User: The target is a bacterial ADP-ribosylation/crystallin J1 protein: MELFRPVGEKELELIKQAGWRSFPPRLPEQPIFYPVLNARYAGEIAGRWNTKDANSGFKGYVTRFAVEDEYISRFEPHQAGASYHMEYWIPAEELAEFNRHIVGEIEVIQTFE
The starting antibody Fv is: VH: QVQLQESGPGLVKPSETLSLTCTVSGFSDGIYTDHWVRQAPGKGLEWLGVIYEDESTYYNTPFTSRLTISVDTSKNQFSLKLSSVTAADTAVYYCARETLRVLDHWGQGTLVTVSS VL: EIVLTQSPDFQSVTPKEKVTITCRASQSILLGLHWYQQKPDQSPKLLIKHAKVLVSGIPSRFSGSGSGTDFTLTINSLEAEDAATYYCQQYYSLPFTFGQGTKLEIK

Structure prediction before any mutation:
Amino acid sequence: MELFRPVGEKELELIKQAGWRSFPPRLPEQPIFYPVLNARYAGEIAGRWNTKDANSGFKGYVTRFAVEDEYISRFEPHQAGASYHMEYWIPAEELAEFNRHIVGEIEVIQTFE
Amino acid sequence: QVQLQESGPGLVKPSETLSLTCTVSGFSDGIYTDHWVRQAPGKGLEWLGVIYEDESTYYNTPFTSRLTISVDTSKNQFSLKLSSVTAADTAVYYCARETLRVLDHWGQGTLVTVSS
Amino acid sequence: EIVLTQSPDFQSVTPKEKVTITCRASQSILLGLHWYQQKPDQSPKLLIKHAKVLVSGIPSRFSGSGSGTDFTLTINSLEAEDAATYYCQQYYSLPFTFGQGTKLEIK
């Protein structure tokens, strides 16, 4: 299943350091990891939120990656806004397992500043 | 900051339609959804429904036949209509905005009494 | 729908005591739970988001824990201003639901 995640410059650097195969551990204040179901939604977050966020280096990146269908079927998608604003809610303690089910590499497909 | 304020009649007759408006002021950065919650006197909180940015709605099961939530983006308002009211619909009605998966902004609430 | 059952319904407590309020979900909701405080004639106030994240501006004596079906709100060293009704709320799936509330009173 193809998924997307908007990231800032700091998180992108950590993805690079992990060889483009995993997302970094969440901070204590970030108990949930939010991959999203389409590039348009990720682009809205990256373009509207990450570019205004100092911790993101005022830059947003849309990443694209795939996960095993059987693994992601354990979770329900949630609607956060319009009908295409769909996302999964992955507990931070499950992120290591989530990363093991990523197929191939995490790709940057769009950049905002 | 985002601020929400409920407005509408405080008294509604049985069998009529309860109609409330929530006026939103300030700026929401990013994706949001708008909700109605009520609380009968001395009782707990009851979630009524949500309206999304595309104006689609989801209503709590007991209210699906009586509840309408709508939005007027030109006025930064969203509204609630509850038809065929009875004394059981007497409550404080709250509007609330959800951002980043959290109902983080609430109105002050308005008491609506259903009485003849 | 997902039913949230709080315990206790009511508790009379002495200042500086540790208070524990529980919320049990009828099915797993992962971390999809918030805690609210409501004082008389006021709107609900968010205390804890995502089961365990303290909201900015909320005193550090409040904490949340749990995941899945069993959740706890803890007030470490209760203060007089903490007399209120406390609600858990799940946002894991629609319809959103609230627990029935836990009223705390000061002795």
């Amino acid at each position: 299943m193809e998924l997307f995640r908007p990231v800032g410059e700091k998180e992108l650097e950590l993805i690079k350091q992990a060889g483009w195969r995993s997302f970094p551990p969440r901070l204590p204040e970030q108990p949930i990891f939010y991959p999203v179901l389409n590039a348009r939604y990720a682009g809205e977050i990256a373009g509207r939120w990450n570019t205004k966020d100092a911790n993101s280096g005022f830059k947003g990146y849309v990443t694209r990656f795939a996960v095993e269908d059987e693994y992601i079927s354990r979770f329900e998608p949630h609607q956060a806004g319009a009908s295409y604003h769909m996302e999964y809610w992955i507990p931070a303690e499950e992120l290591a397992e989530f990363n093991r089910h990523i197929v191939g590499e995490i790709e940057v497909i769009q950049t905002f500043e | 900051q985002v601020q929400l304020q409920e407005s509408g009649p405080g008294l509604v007759k049985p069998s009529e339609t309860l109609s409330l408006t929530c006026t939103v002021s300030g700026f929401s950065d990013g994706i949001y959804t708008d909700h109605w919650v009520r609380q009968a006197p001395g009782k707990g909180l009851e979630w009524l429904g949500v309206i999304y940015e595309d104006e689609s709605t989801y209503y709590n099961t007991p209210f699906t036949s009586r509840l309408t939530i709508s939005v007027d983006t030109s006025k930064n308002q969203f509204s609630l209509k509850l038809s065929s009211v009875t004394a059981a619909d007497t409550a404080v009605y709250y509007c609330a905005r959800e951002t980043l998966r959290v109902l983080d902004h609430w109105g002050q609430g308005t008491l609506v009494t259903v009485s003849s | 729908e997902i039913v949230l059952t709080q315990s206790p319904d009511f508790q009379s407590v002495t200042p500086k005591e540790k208070v524990t309020i529980t919320c049990r979900a009828s099915q797993s909701i992962l971390l999809g739970l918030h805690w609210y405080q409501q004082k008389p004639d006021q709107s609900p106030k968010l205390l804890i988001k995502h089961a365990k994240v303290l909201v900015s501006g909320i005193p550090s004596r409040f904490s949340g824990s749990g995941s899945g079906t069993d959740f706890t709100l803890t007030i470490n060293s209760l203060e007089a201003e903490d007399a209120a009704t406390y609600y858990c709320q799940q946002y894991y799936s629609l319809p959103f639901t609230f627990g029935q509330g836990t009223k705390l009173e000061i002795k």
Where is the site?

Reply: It spans a helical stretch from Tyr41 to Lys52, plus loops around Pro31 and from His78 to Trp89. Antibody residues are marked heavy or light and numbered sequentially along each chain; unmarked residues are the target's. All structures and binding effects are computed, with no experimental test.

User: Categorise light L30I/L31Q: affinity-enhancing, reducing or neutral? Both leucines touch Pro91, and light Leu31 also meets Pro31 and Ile32.

Reply: Predicted neutral, so the start stays. Light Ile30 keeps Pro91, while light Gln31 only grazes the target. This edge seems fairly tolerant.

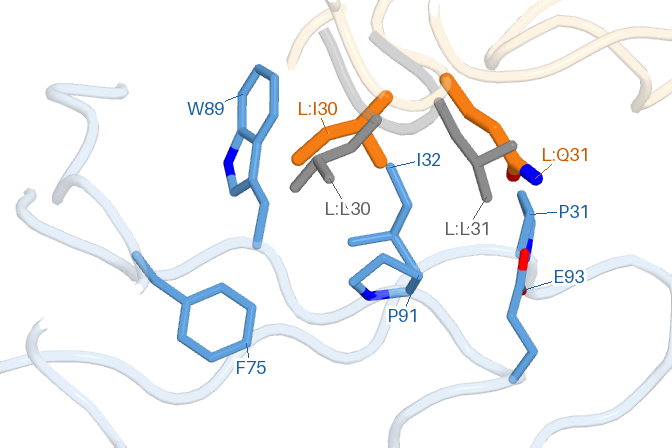
Light L30I/L31Q near Pro31, Ile32 and Pro91, with old side chains gray, new ones orange and target residues blue. Here and below, any dashes link polar atoms that lie close in one sampled model; a bond that most other predictions lack is treated as absent in the text.

User: Evaluate heavy Y52W/D54L. The tyrosine lies against Gln79 and Gly81; the aspartate touches Ala82 and hydrogen-bonds to Ser83's backbone.

Reply: It probably underperforms the start, and no reliable pose emerges. Extra bulk beside this loop, or losing the aspartate's polar group, could be responsible.

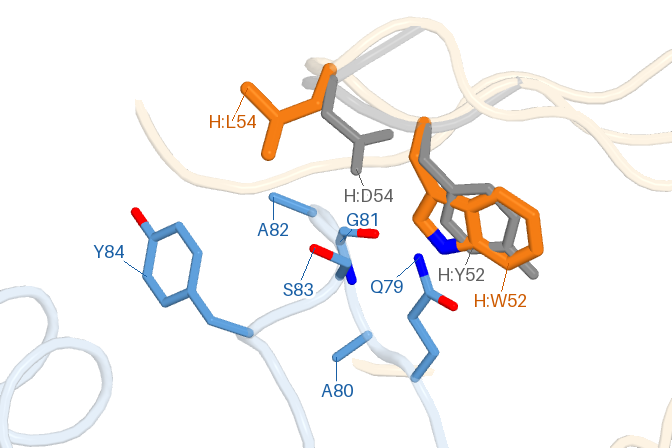
Heavy Y52W/D54L laid onto the earlier pose, beside Gln79 through Tyr84.

User: What happens to binding with heavy I31L/R101Y? The isoleucine contacts Tyr41 and His85; the arginine meets Tyr34 and Trp89 and forms a salt bridge with Glu87.

Reply: Predicted binding drops sharply, and the pose is uncertain. Tyrosine cannot replace the positive charge facing Glu87, a plausible cause, though the swaps come together.

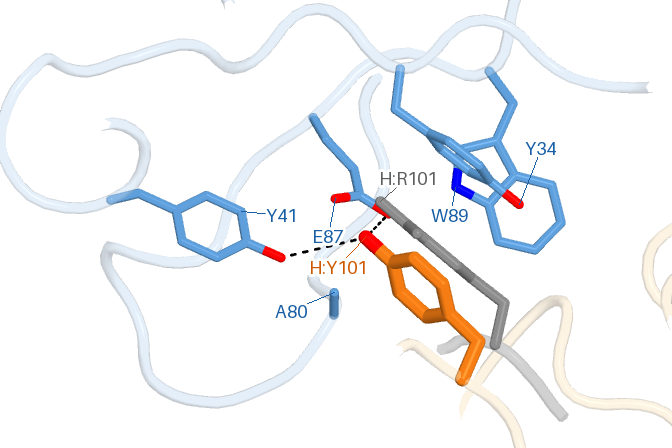
Heavy R101Y near Tyr34, Glu87 and Trp89.

User: Can heavy Y52F/T99I out-bind the start? The tyrosine touches Gln79 and Gly81; the threonine has no stable target contact.

Reply: Yes, it is predicted to, and becomes the best design so far. Heavy Phe52 rests on Gly81 and Ala82, while heavy Ile99 still lacks a partner. Heavy Glu53 gains a salt bridge to Arg48 and heavy Leu100 meets Trp49, though the Ser83 hydrogen bond goes. A nonpolar ring may suit those small loop residues, but neither swap is isolated.

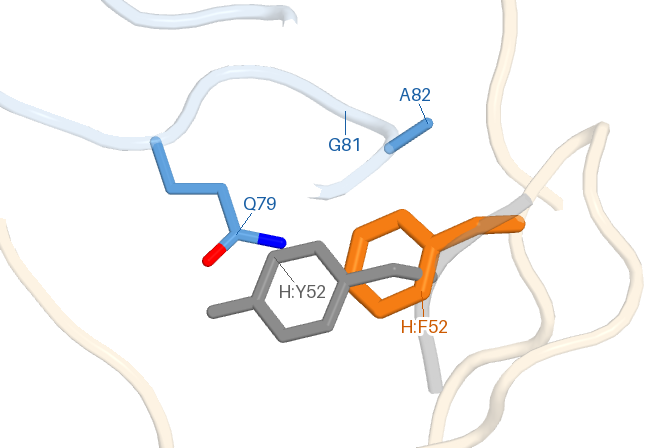
Heavy Y52F beside Gln79, Gly81 and Ala82.

User: Is heavy G30T/T33D good or bad news? The glycine just brushes Arg48 and Trp49, and the threonine Ala80 and Gly81.

Reply: Good news: predicted binding rises greatly, and both swaps carry forward. Heavy Thr30 hydrogen-bonds with Arg48 through each partner's backbone. Heavy Asp29 adds a salt bridge to Arg48 and a backbone hydrogen bond to Lys52, though heavy Ile31 leaves Tyr41 and His85. This polar network may explain the gain, but heavy Asp33 could contribute despite scant contact.

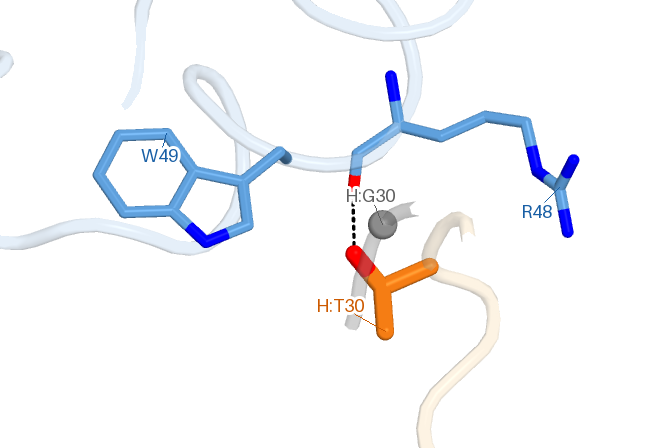
Heavy G30T beside Arg48 and Trp49.

User: Does heavy D33N/S56D hold the target more firmly than the best design so far? The aspartate skims Ala80 and Gly81; the serine makes no lasting contact.

Reply: No, about as firmly in the prediction, so it is set aside. Heavy Asn33 hydrogen-bonds to Ala80's backbone, and heavy Asp56 stays unengaged. The new bond may merely repay the cost of shedding water.

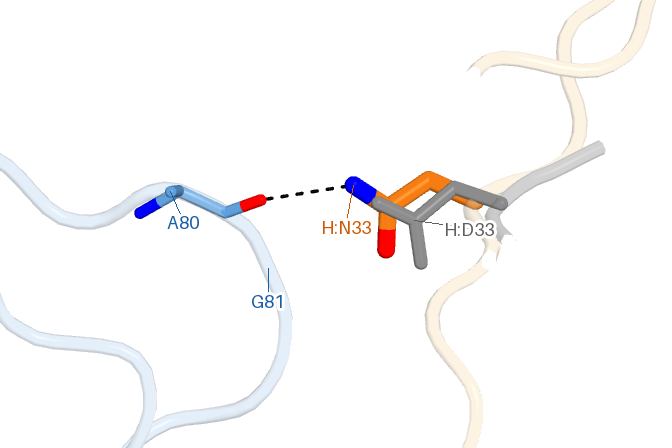
Heavy D33N beside Ala80 and Gly81.

User: Categorise heavy L100I/R101F. The leucine sits against Ile45 and Trp49; the arginine touches Tyr34 and pairs with Glu87.

Reply: Strongly affinity-reducing, by prediction, with no dependable pose. Losing the salt bridge is again a suspect, although isoleucine's different branching could also hurt.

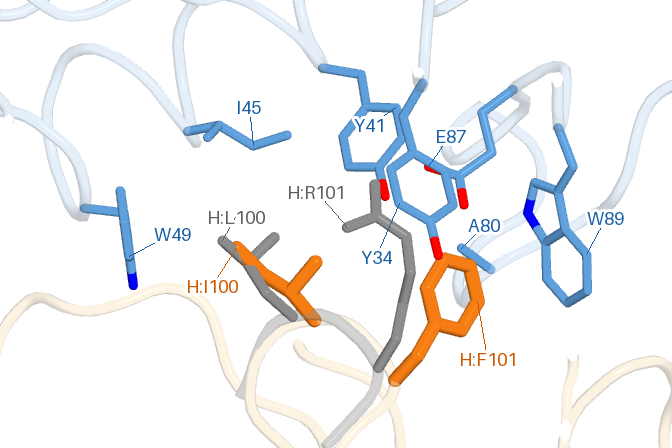
Heavy L100I/R101F near Tyr34, Ile45, Trp49 and Glu87.

User: Evaluate heavy Y32H, where the tyrosine only grazes Arg48.

Reply: It is expected to outperform the best design so far, and takes its place. Heavy His32 also hardly touches Arg48, but heavy Ile31 regains Tyr41 and heavy Glu53 reaches His85. The smaller ring may help indirectly, letting CDR-H1 settle.

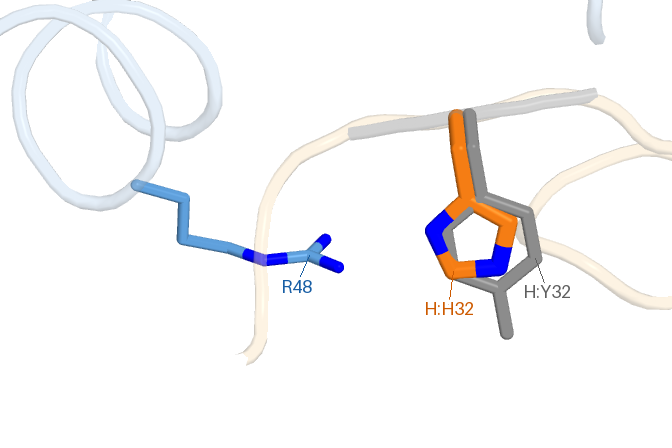
Heavy Y32H beside Arg48.

User: What happens with heavy S28T/light I29Y? The serine contacts Lys52; the isoleucine brushes Trp89.

Reply: Modelled binding goes down. Heavy Thr28 keeps Lys52, and light Tyr29 finds no consistent partner. These contacts don't explain the drop well; the bulky tyrosine might disturb CDR-L1.

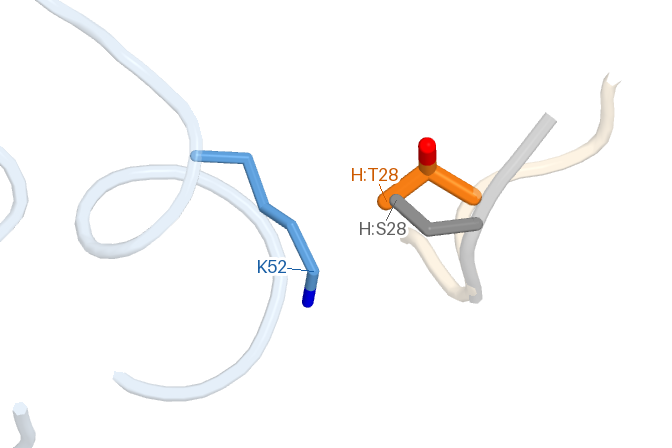
Heavy S28T beside Lys52.

User: Can heavy T30W/I31T out-bind the best design so far? The threonine hydrogen-bonds twice with Arg48; the isoleucine touches Tyr41.

Reply: No, this candidate is predicted to fall short. Heavy Trp30 meets Trp49 and Lys52 but keeps only its backbone bond to Arg48. Heavy Thr31 hydrogen-bonds to Glu44 and Arg48. Meanwhile heavy Glu53 leaves His85 and sits near Glu44, so charge repulsion and the lost threonine bond may outweigh the additions.

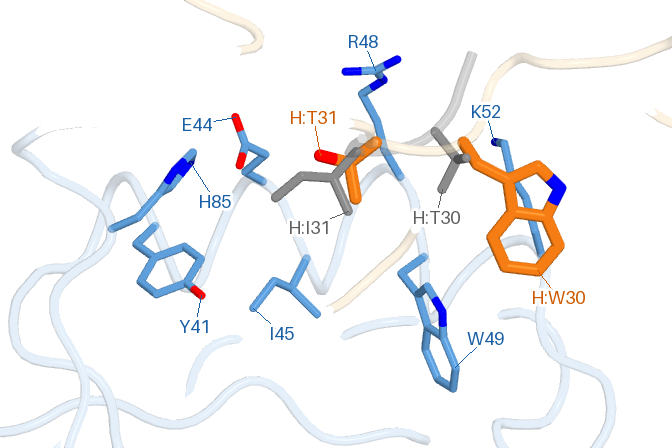
Heavy T30W/I31T near Tyr41, Glu44, Arg48 and Trp49.

User: Is heavy T30D good or bad news? It replaces that same threonine at Arg48.

Reply: Bad news: predicted binding suffers. Heavy Asp30 keeps its backbone bond but loses the one to Arg48's backbone. Aspartate has no hydroxyl to donate that bond, which apparently matters more than another negative charge.

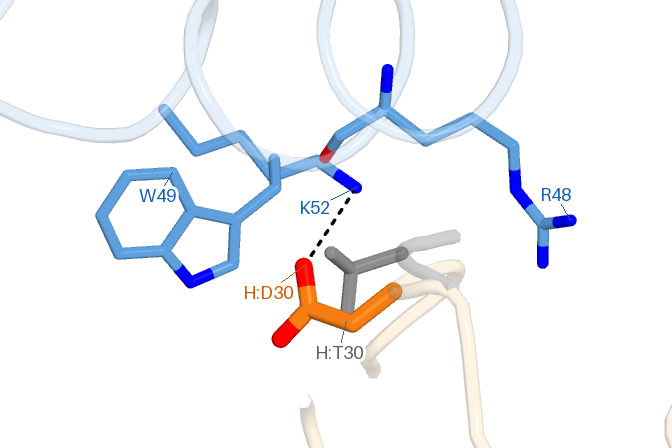
Heavy T30D near Arg48, Trp49 and Lys52.

User: Does heavy D54G leave the target bound more firmly? The aspartate now only skims Ala82 and Tyr84.

Reply: No, less firmly, as modelled. Heavy Gly54 makes no stable contact, heavy Ile31 loses Tyr41, and heavy Glu53 loses His85. Glycine's flexibility may loosen CDR-H2 and its neighbours.

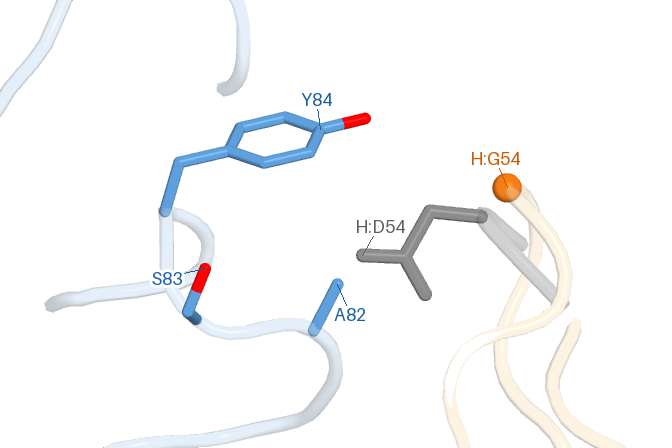
Heavy D54G beside Ala82, Ser83 and Tyr84.

User: Categorise heavy D29F/light L31Q. The aspartate pairs with Arg48 and bonds through its backbone to Lys52; the leucine touches Pro31 and Ile32.

Reply: Predicted to be affinity-reducing. Heavy Phe29 trades both polar links for contact with Trp49, while light Gln31 keeps the leucine's partners. Since an earlier candidate tolerates that glutamine, the lost aspartate is the likelier cause.

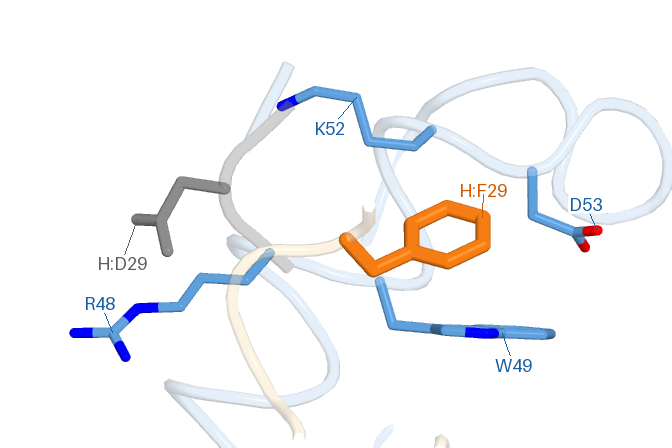
Heavy D29F near Arg48, Trp49 and Lys52, with the old binder laid onto the new pose.

User: Evaluate heavy R101Y/light Y92N. The arginine engages Tyr34 and Glu87; the tyrosine lies against His78 and Trp89, its backbone hydrogen-bonding to His78.

Reply: It is predicted to underperform the best design so far by a wide margin, with no trustworthy pose. Removing both a salt bridge and an aromatic contact could weaken two neighbouring anchors at once.

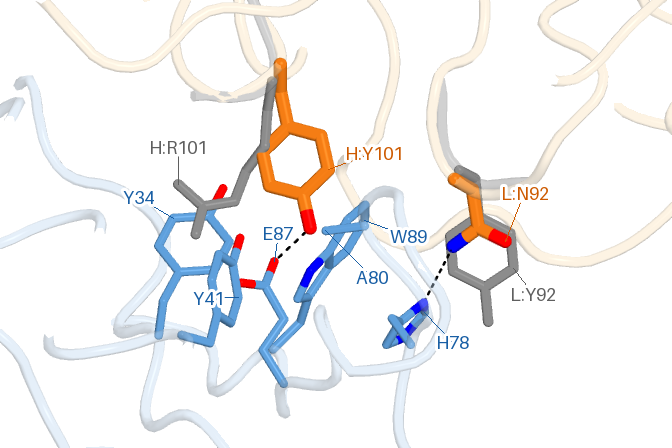
Heavy R101Y/light Y92N near Tyr34, His78, Glu87 and Trp89.

User: What happens with heavy F52T? The ring covers Gly81 and Ala82.

Reply: Binding is expected to go down. Heavy Thr52 reaches only Gly81, suggesting that this loop needs a broader nonpolar surface than threonine offers.

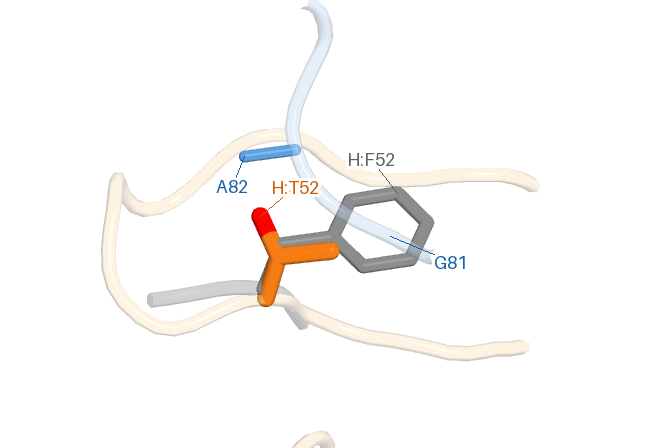
Heavy F52T beside Gly81 and Ala82.

User: Can heavy L100F/light L31V out-bind the best design so far? The heavy leucine contacts Ile45 and Trp49, the light one Pro31 and Ile32.

Reply: No, computed binding falls short. Both replacements keep those partners, though light Lys52 loses Pro31. Poorer shape matching is possible, but the contacts don't settle the cause.

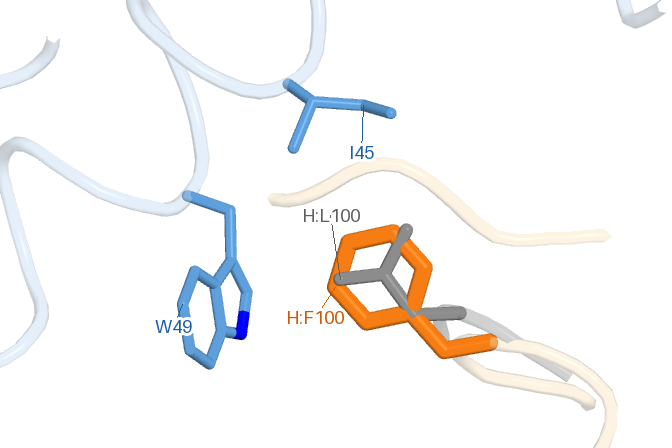
Heavy L100F beside Ile45 and Trp49.

User: Which candidate is best overall?

Reply: The one carrying heavy G30T/Y32H/T33D/Y52F/T99I, predicted to bind far better than the start, with a confidently modelled interface: VH: QVQLQESGPGLVKPSETLSLTCTVSGFSDTIHDDHWVRQAPGKGLEWLGVIFEDESTYYNTPFTSRLTISVDTSKNQFSLKLSSVTAADTAVYYCAREILRVLDHWGQGTLVTVSS VL: EIVLTQSPDFQSVTPKEKVTITCRASQSILLGLHWYQQKPDQSPKLLIKHAKVLVSGIPSRFSGSGSGTDFTLTINSLEAEDAATYYCQQYYSLPFTFGQGTKLEIK

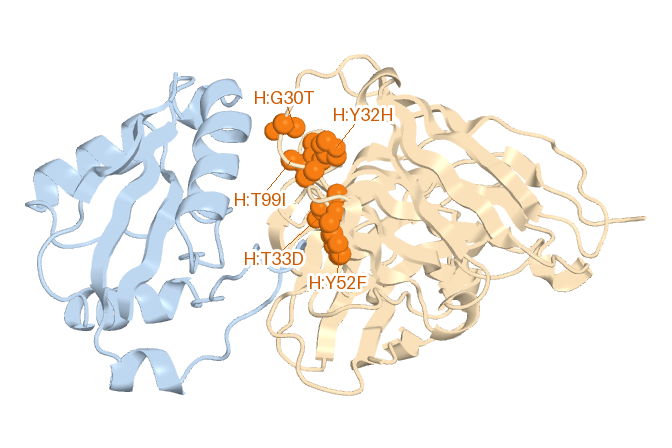
The final complex, target pale blue and binder pale orange, with side chains that differ from the start as orange spheres.

User: What does this target want from a binder?

Reply: At Arg48 and Lys52, the predictions favor polar partners: acidic heavy Asp29 and heavy Glu53, plus the small hydrogen-bond donor heavy Thr30, with heavy His32 nearby. They favor a positive charge at heavy Arg101, facing Glu87. Every candidate with an aromatic there fares far worse, although each carries a second swap.

For nonpolar contact, they favor heavy Ile31 on Tyr41, heavy Leu100 on Ile45 and Trp49, and heavy Phe52 over Gly81 and Ala82. Light Tyr91 and light Tyr92 supply rings against Trp89, while light Leu31 covers Pro31 and Ile32.

They argue against removing those charge pairs, replacing heavy Thr30 with aspartate, shrinking heavy Phe52 to threonine, or putting glycine at heavy position 54. Added bulk and extra contacts alone do not ensure better predicted binding.